Researcher: The target is a plasmid stabilization protein from Methanomicrobiales: MTYTLFWTRRSEKDLAKLSADQADRIVTKIESIADDPHRTAEPCEGYPWYHQRVGKYRAVLTIDDTDLKIWVLKVGLRKNVYDR

The starting binder is a nanobody: EVQLVESGGRLVRTGGSLRLSCAASGYISEDDILGWFRQAPGKEREVVAAIFWDVPPSWYADSVKGRFTISRDNAKNTVYLQMNSLKPEDTAVYYCARIDLDLDDDDFDEFIEYWGQGTQVTVSS

This is the structural model for those sequences.
Amino acid sequence: MTYTLFWTRRSEKDLAKLSADQADRIVTKIESIADDPHRTAEPCEGYPWYHQRVGKYRAVLTIDDTDLKIWVLKVGLRKNVYDR
Amino acid sequence: EVQLVESGGRLVRTGGSLRLSCAASGYISEDDILGWFRQAPGKEREVVAAIFWDVPPSWYADSVKGRFTISRDNAKNTVYLQMNSLKPEDTAVYYCARIDLDLDDDDFDEFIEYWGQGTQVTVSS
């Protein structure tokens, strides 16, 4: 079964700050997990959302298993990683 | 400077209702998520309900689903928690928190930028 993917205004703004190539990679990755988001997305302990890593970026998202909806809340650089 | 002020906690009987309020003084951006957390004696703090700006359904912990309702008044920068059908296990200090997704890290240990001071809810038998 396939989840329907939604993007908040915040996550759309986040993508717009990135190069077209990087934004495309992120969107493609999130679309690729929509068949089974629990396979790779990790829960944020103590919070009602998940994260999905895409290279040096990550997406914070909710997964609604009842209505089969994924909402991407935010896209940003991963913190606590030594990147240049 | 942002301050969160909870109010409405008190002693109620099992089966009773209570509405908690959380007023913010200062900017709350559309990117912020507001939530209610609680900490019962001897237990760790747990998220009870959260309200997201762009996501239509609010989120609820399974233990309160169907009994609690979170809502917000953006004009007043205020979030409410309507608690119905209260049970003794709902006894806890309830905290309002501002959740800022920009504060996250790789292990996602801390999203909370601002906490209220808490309001005590006690549900008697």

How does it sit?

Modeller: The structures and binding outcomes are all predictions, with no affinity measurements behind them. Numbering runs sequentially along each chain, without an antibody scheme. Binder I33 in CDR1, F52 in CDR2, and I99, L101 and F111 in CDR3 gather around target W49. CDR2 also covers target P48 and W71, while CDR3 aspartates pair with target R10, R58, K74 and R78.

Researcher: In CDR3, L103 grazes target K79, D105's backbone hydrogen-bonds to target R58, and D107 has no lasting contact. Could L103R, D105R and D107E boost binding?

Modeller: No, predicted binding stays level, so the start remains the parent sequence. Of the three, only R105 brushes the target, at R58, and binder F108 loses target H51. These side chains probably contribute little here.

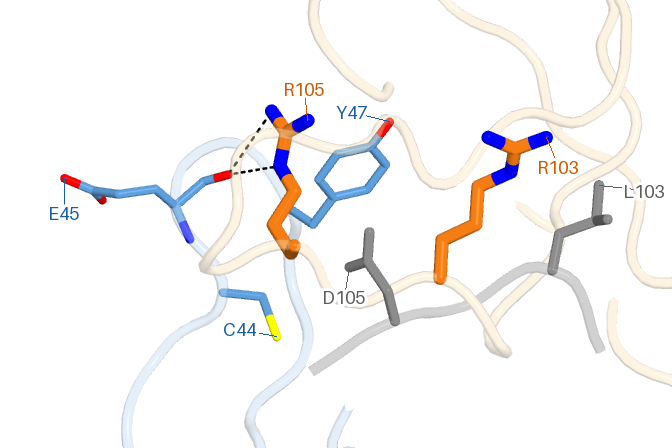
D105R and L103R, old side chains gray and new ones orange, with target C44, E45 and Y47 in blue. Here and below, any dashes link polar atoms that lie close in one sampled model; the discussion ignores those that don't recur across predictions.

Researcher: What does D107R alone do at that unengaged position?

Modeller: Nothing notable; predicted binding holds steady, and the swap is not kept. Arginine finds no partner either, which may be why reversing the charge matters so little.

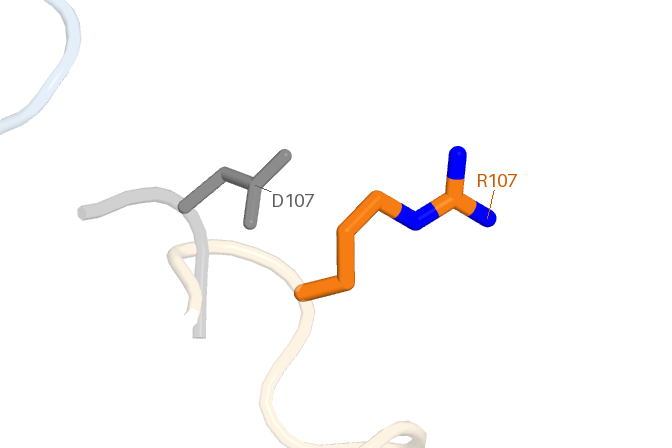
D107R, with no target residue near enough to draw.

Researcher: In CDR2, F52 touches target W49 and V55 target W71. Binder L101 lies against target W49, V60, L73 and K74. Do F52Y, V55L and L101T make the association less stable?

Modeller: Yes, it is predicted to be less stable, and this candidate has no reliable pose. Small, polar threonine may suit that largely hydrophobic patch poorly, but the three swaps cannot be separated.

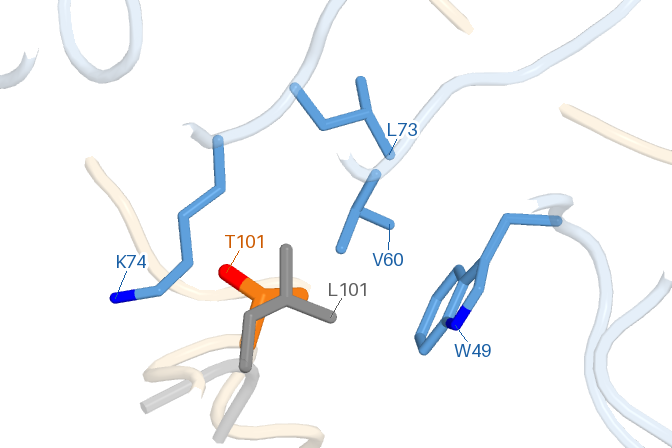
L101T with target W49, V60, L73 and K74.

Researcher: D54 in CDR2 contacts target T8 and R9, and D106 in CDR3 forms salt bridges with target R58 and R78. Could D54G and D106F boost binding?

Modeller: Yes, predicted binding improves, and this becomes the parent sequence. The binder shifts: G54 has no steady contact, F106 rests on target L77, and framework V47 meets target G46. New hydrophobic packing may outweigh the lost salt bridges, though glycine could also help the binder settle.

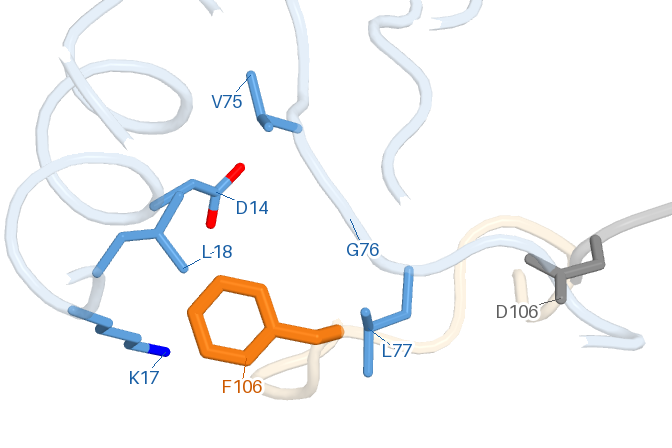
D106F with target D14, K17, L18 and L77.

Researcher: Now L101 touches target W49 and L73, L103's backbone bonds to target R10, and D109 in CDR3 grazes target R58. What do L101Y, L103E and D109E do?

Modeller: They sharply weaken predicted binding, leaving no trustworthy pose. Burying tyrosine's hydroxyl could be costly, but either glutamate might also be responsible.

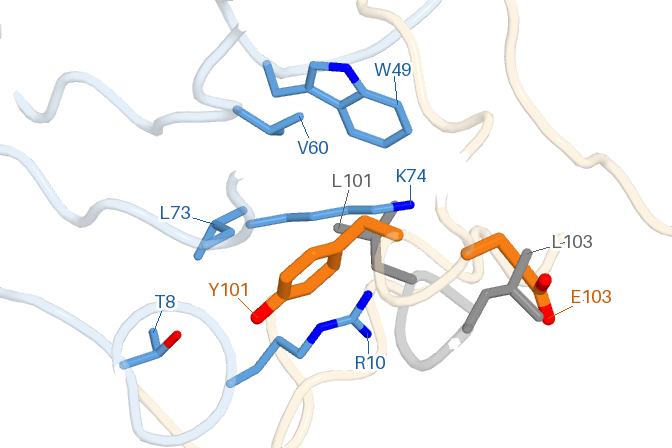
L101Y and L103E with target R10, W49, L73 and K74.

Researcher: With L101 left alone, do L103N and D109E destabilize the association?

Modeller: Yes, modelled stability falls. In a shifted pose, N103's backbone bonds to target K74 instead of R10, E109 skims target Y47, and binder V47 loses target G46. D109E is common to both these setbacks, which makes it a suspect without isolating it.

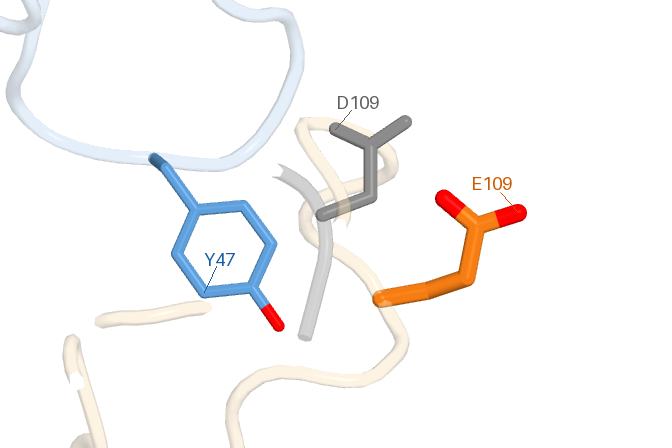
D109E with target Y47.

Researcher: W59 in CDR2 covers target P48, L101 touches target W49 and L73, and F106 meets target L77. Could W59I, L101Q and F106N improve affinity?

Modeller: No, expected affinity drops steeply, and no dependable pose emerges. Two hydrophobic contact residues become polar amides, which plausibly removes packing the interface needs.

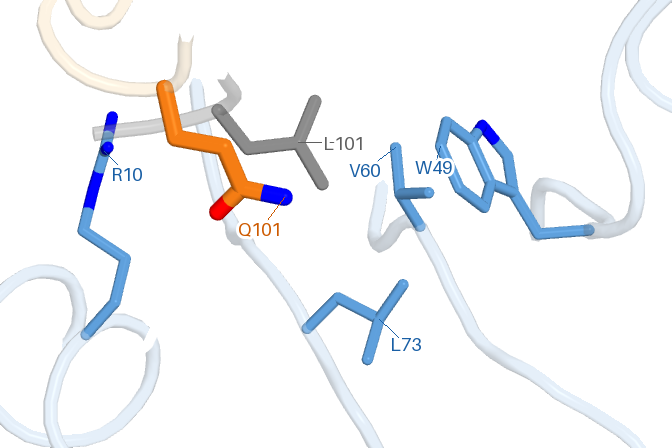
L101Q with target R10, W49, V60 and L73.

Researcher: P57 in CDR2 just reaches target D64, W59 sits on target P48, and D102 in CDR3 pairs with target R10. What do P57L, W59S and D102Y do?

Modeller: Computed binding holds steady, so the parent sequence stays. The pose moves, with L57 against target T62 and W71, and S59 touching target P48 and hydrogen-bonding to target W49. Y102 loses the salt bridge, while binder D31 gains bridges to target R9 and K13. Gains and losses may cancel.

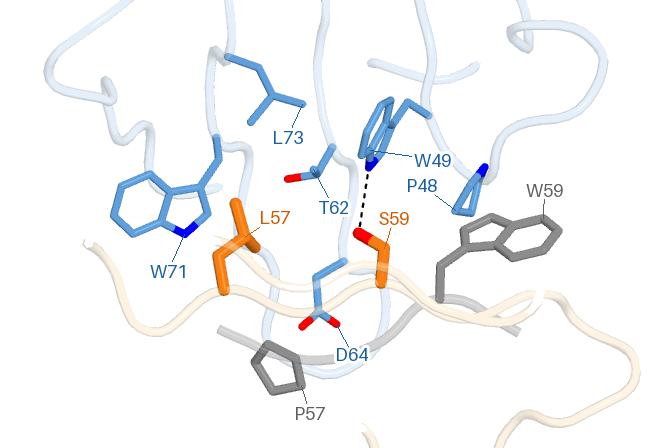
W59S and P57L with target P48, W49, T62 and W71.

Researcher: In CDR3, F106 touches target L77, F108 lies on target H51, R58 and V60, and E113 hydrogen-bonds to target Y47. Do F106W, F108P and E113D loosen the association?

Modeller: Yes, it is predicted to loosen. W106 relocates to target W49, V60 and K74, P108 moves to target Y47, and D113 loses contact. The bulkier ring may redirect the loop, and aspartate may be too short to reach its partner.

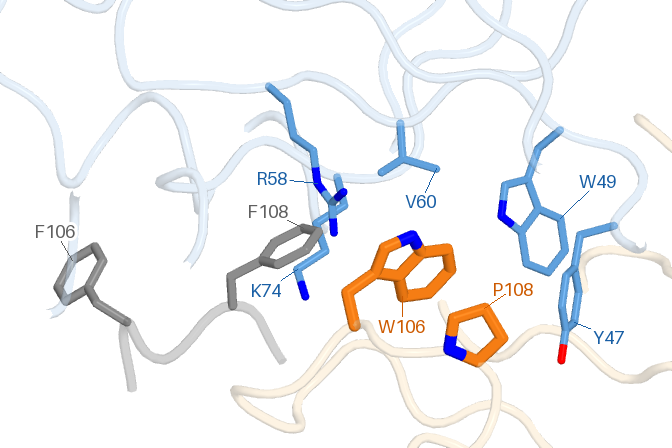
F106W and F108P with target Y47, W49, V60 and K74.

Researcher: A50 in CDR2 touches target P48, F52 spans target P48, W49, T62 and L73, and E113 holds target Y47. Could A50G, F52K and E113L strengthen binding?

Modeller: No, predicted binding declines. The binder shifts, G50 and L113 have no steady partners, and K52 lies against target T8. Lysine probably replaces the ring's packing poorly, and leucine's side chain cannot hydrogen-bond.

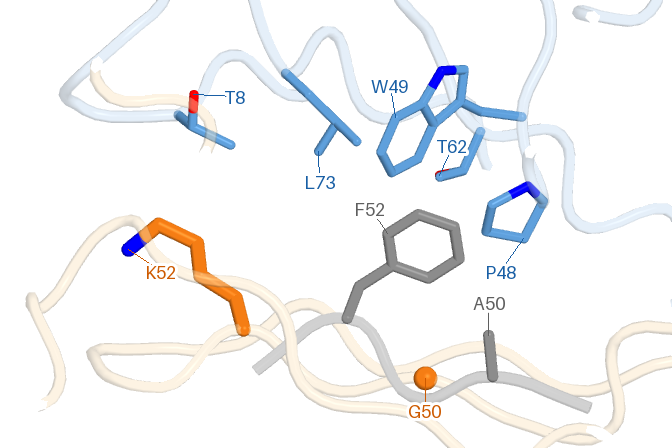
F52K and A50G with target T8, P48, W49, T62 and L73.

Researcher: Binder P57 only brushes target D64. What does P57F do?

Modeller: It strengthens predicted binding and joins the parent sequence. F57 lies along target T62, I63 and D64. As a lone swap it earns the credit, probably because the ring covers strand surface that proline hardly reaches.

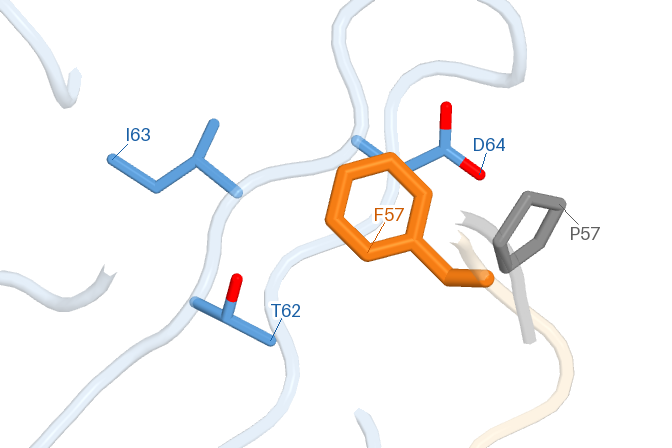
P57F with target T62, I63 and D64.

Researcher: In CDR3, D105 grazes target R10, D109 currently has no steady partner, and F111 rests on target Y47 and W49. Do D105S, D109R and F111L make the complex less stable?

Modeller: Yes, far less stable in the prediction. The pose changes: S105's backbone bonds to target K74, L111 only skims that lysine, and R109 brushes target Y47. Lost aromatic packing may hurt, as may a more positive loop beside a basic surface.

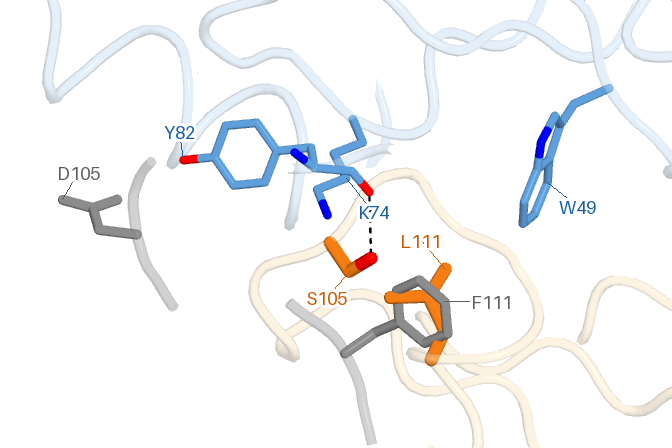
D105S and F111L with target W49, K74 and Y82.

Researcher: V55 touches target W71, L101 contacts target W49 and R10, and F108 covers target H51, R58 and V60. Could V55I, L101F and F108P boost binding?

Modeller: Yes, modelled binding improves, and all three enter the parent sequence. I55 and F101 keep those partners, while P108 meets target R58, G76 and L77. Binder F106 gains target Y57 and V75, although binder D102 loses its salt bridge. Proline may shape the loop favorably, but it also appears in a losing candidate, so its own effect is unclear.

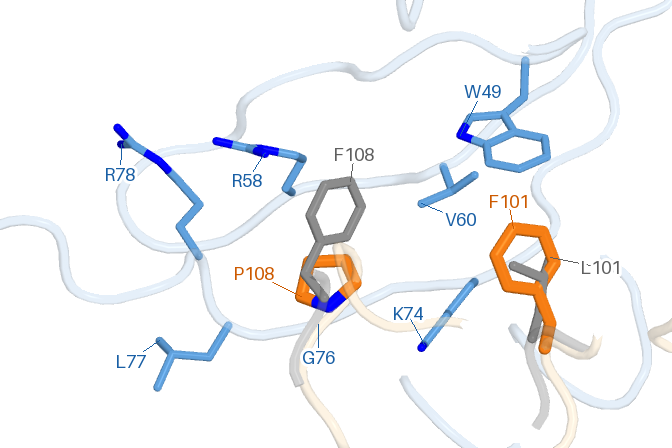
F108P and L101F with target W49, R58, G76 and L77.

Researcher: I112 in CDR3 now has no lasting contact. What does I112F do?

Modeller: Predicted binding is about the same, and the swap is left out. F112 also lacks a steady partner, so the ring seems to add little.

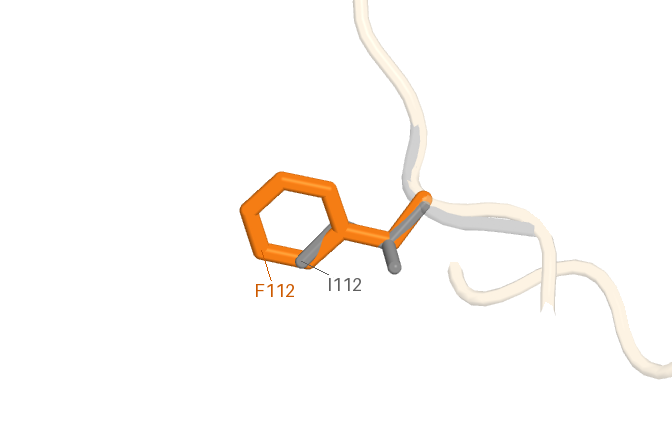
I112F, with no target residue within drawing range.

Researcher: F57 lies along target T62, I63 and D64, and D109 now forms a salt bridge with target R58. Do F57D and D109N destabilize the association?

Modeller: Yes, computed stability falls greatly. In a shifted pose, D57 hydrogen-bonds to target W71 but sits near the like charge of target D64, and N109 loses contact. Repulsion, lost ring packing and the missing salt bridge could all contribute.

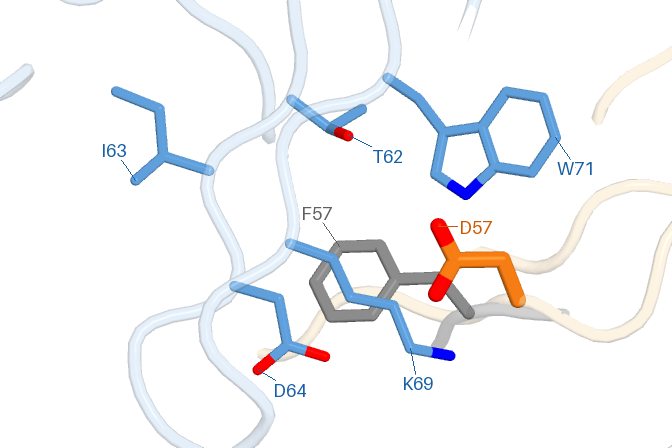
F57D with target T62, I63, D64 and W71.

Researcher: I33 in CDR1 leans on target W49. Could I33A raise affinity?

Modeller: No, predicted affinity falls. A33 still touches target W49, but binder V47 loses target G46 and Y47, and binder A50 loses target P48. Isoleucine's bulk may support the wider fit against this target loop.

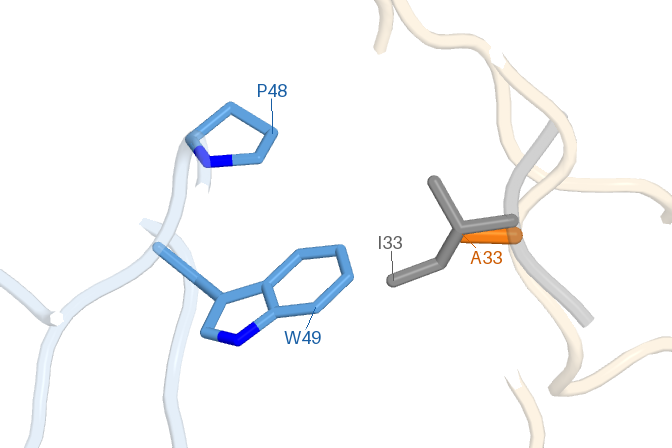
I33A with target P48 and W49.

Researcher: I28 in CDR1 and I112 have no steady partners, and D105 grazes target R10 and K74. What do I28L, D105S and I112F do?

Modeller: They greatly weaken predicted binding. L28 stays unengaged, S105's backbone bonds to target K74, and F112 meets target Y47, which framework F37 loses. Binder L103 also loses its bond to target R10. Since I112F alone is neutral, suspicion falls on removing an acid near basic residues, though the contacts do not fully explain so large a drop.

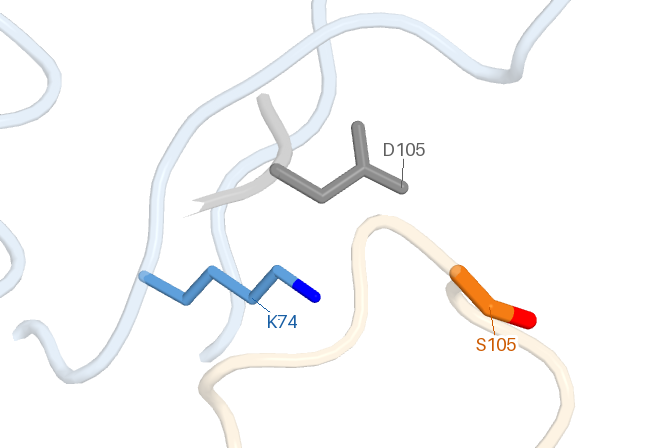
D105S with target K74.

Researcher: Which candidate is best overall?

Modeller: The one carrying D54G, V55I, P57F, L101F, D106F and F108P: EVQLVESGGRLVRTGGSLRLSCAASGYISEDDILGWFRQAPGKEREVVAAIFWGIPFSWYADSVKGRFTISRDNAKNTVYLQMNSLKPEDTAVYYCARIDFDLDDFDPDEFIEYWGQGTQVTVSS

It is predicted to bind far better than the start, with moderate confidence in the interface.

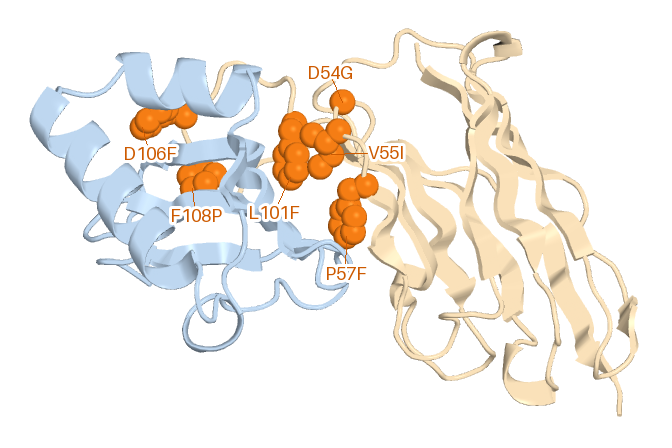
The final complex, target pale blue and binder pale orange, with side chains changed from the start as orange spheres.

Researcher: What does this target want from a binder?

Modeller: The predictions favor broad hydrophobic packing supported by a few acids. Binder I33, F52, W59, I99, F101 and F111 surround the target's Y47, P48 and W49 loop. Phenylalanine at binder position 57, against target T62 to D64, is the one gain isolated by a single swap. Binder F106 fits among target L18, Y57, V75 and L77, with binder P108 alongside, though both arrive with other swaps. Among the acids, binder D109 pairs with target R58 and binder E113 hydrogen-bonds to target Y47; every candidate altering either fares worse.

On the binder, the predictions argue against shrinking I33. Less directly, since the swaps come in groups, they disfavor polar groups at 52 or 101, an acid at 57, asparagine or tryptophan at 106, and leucine at 111. Serine at 105 appears in two large losses, although arginine there is tolerated in the starting design. Lone swaps at the unengaged positions 107 and 112 bring no predicted gain.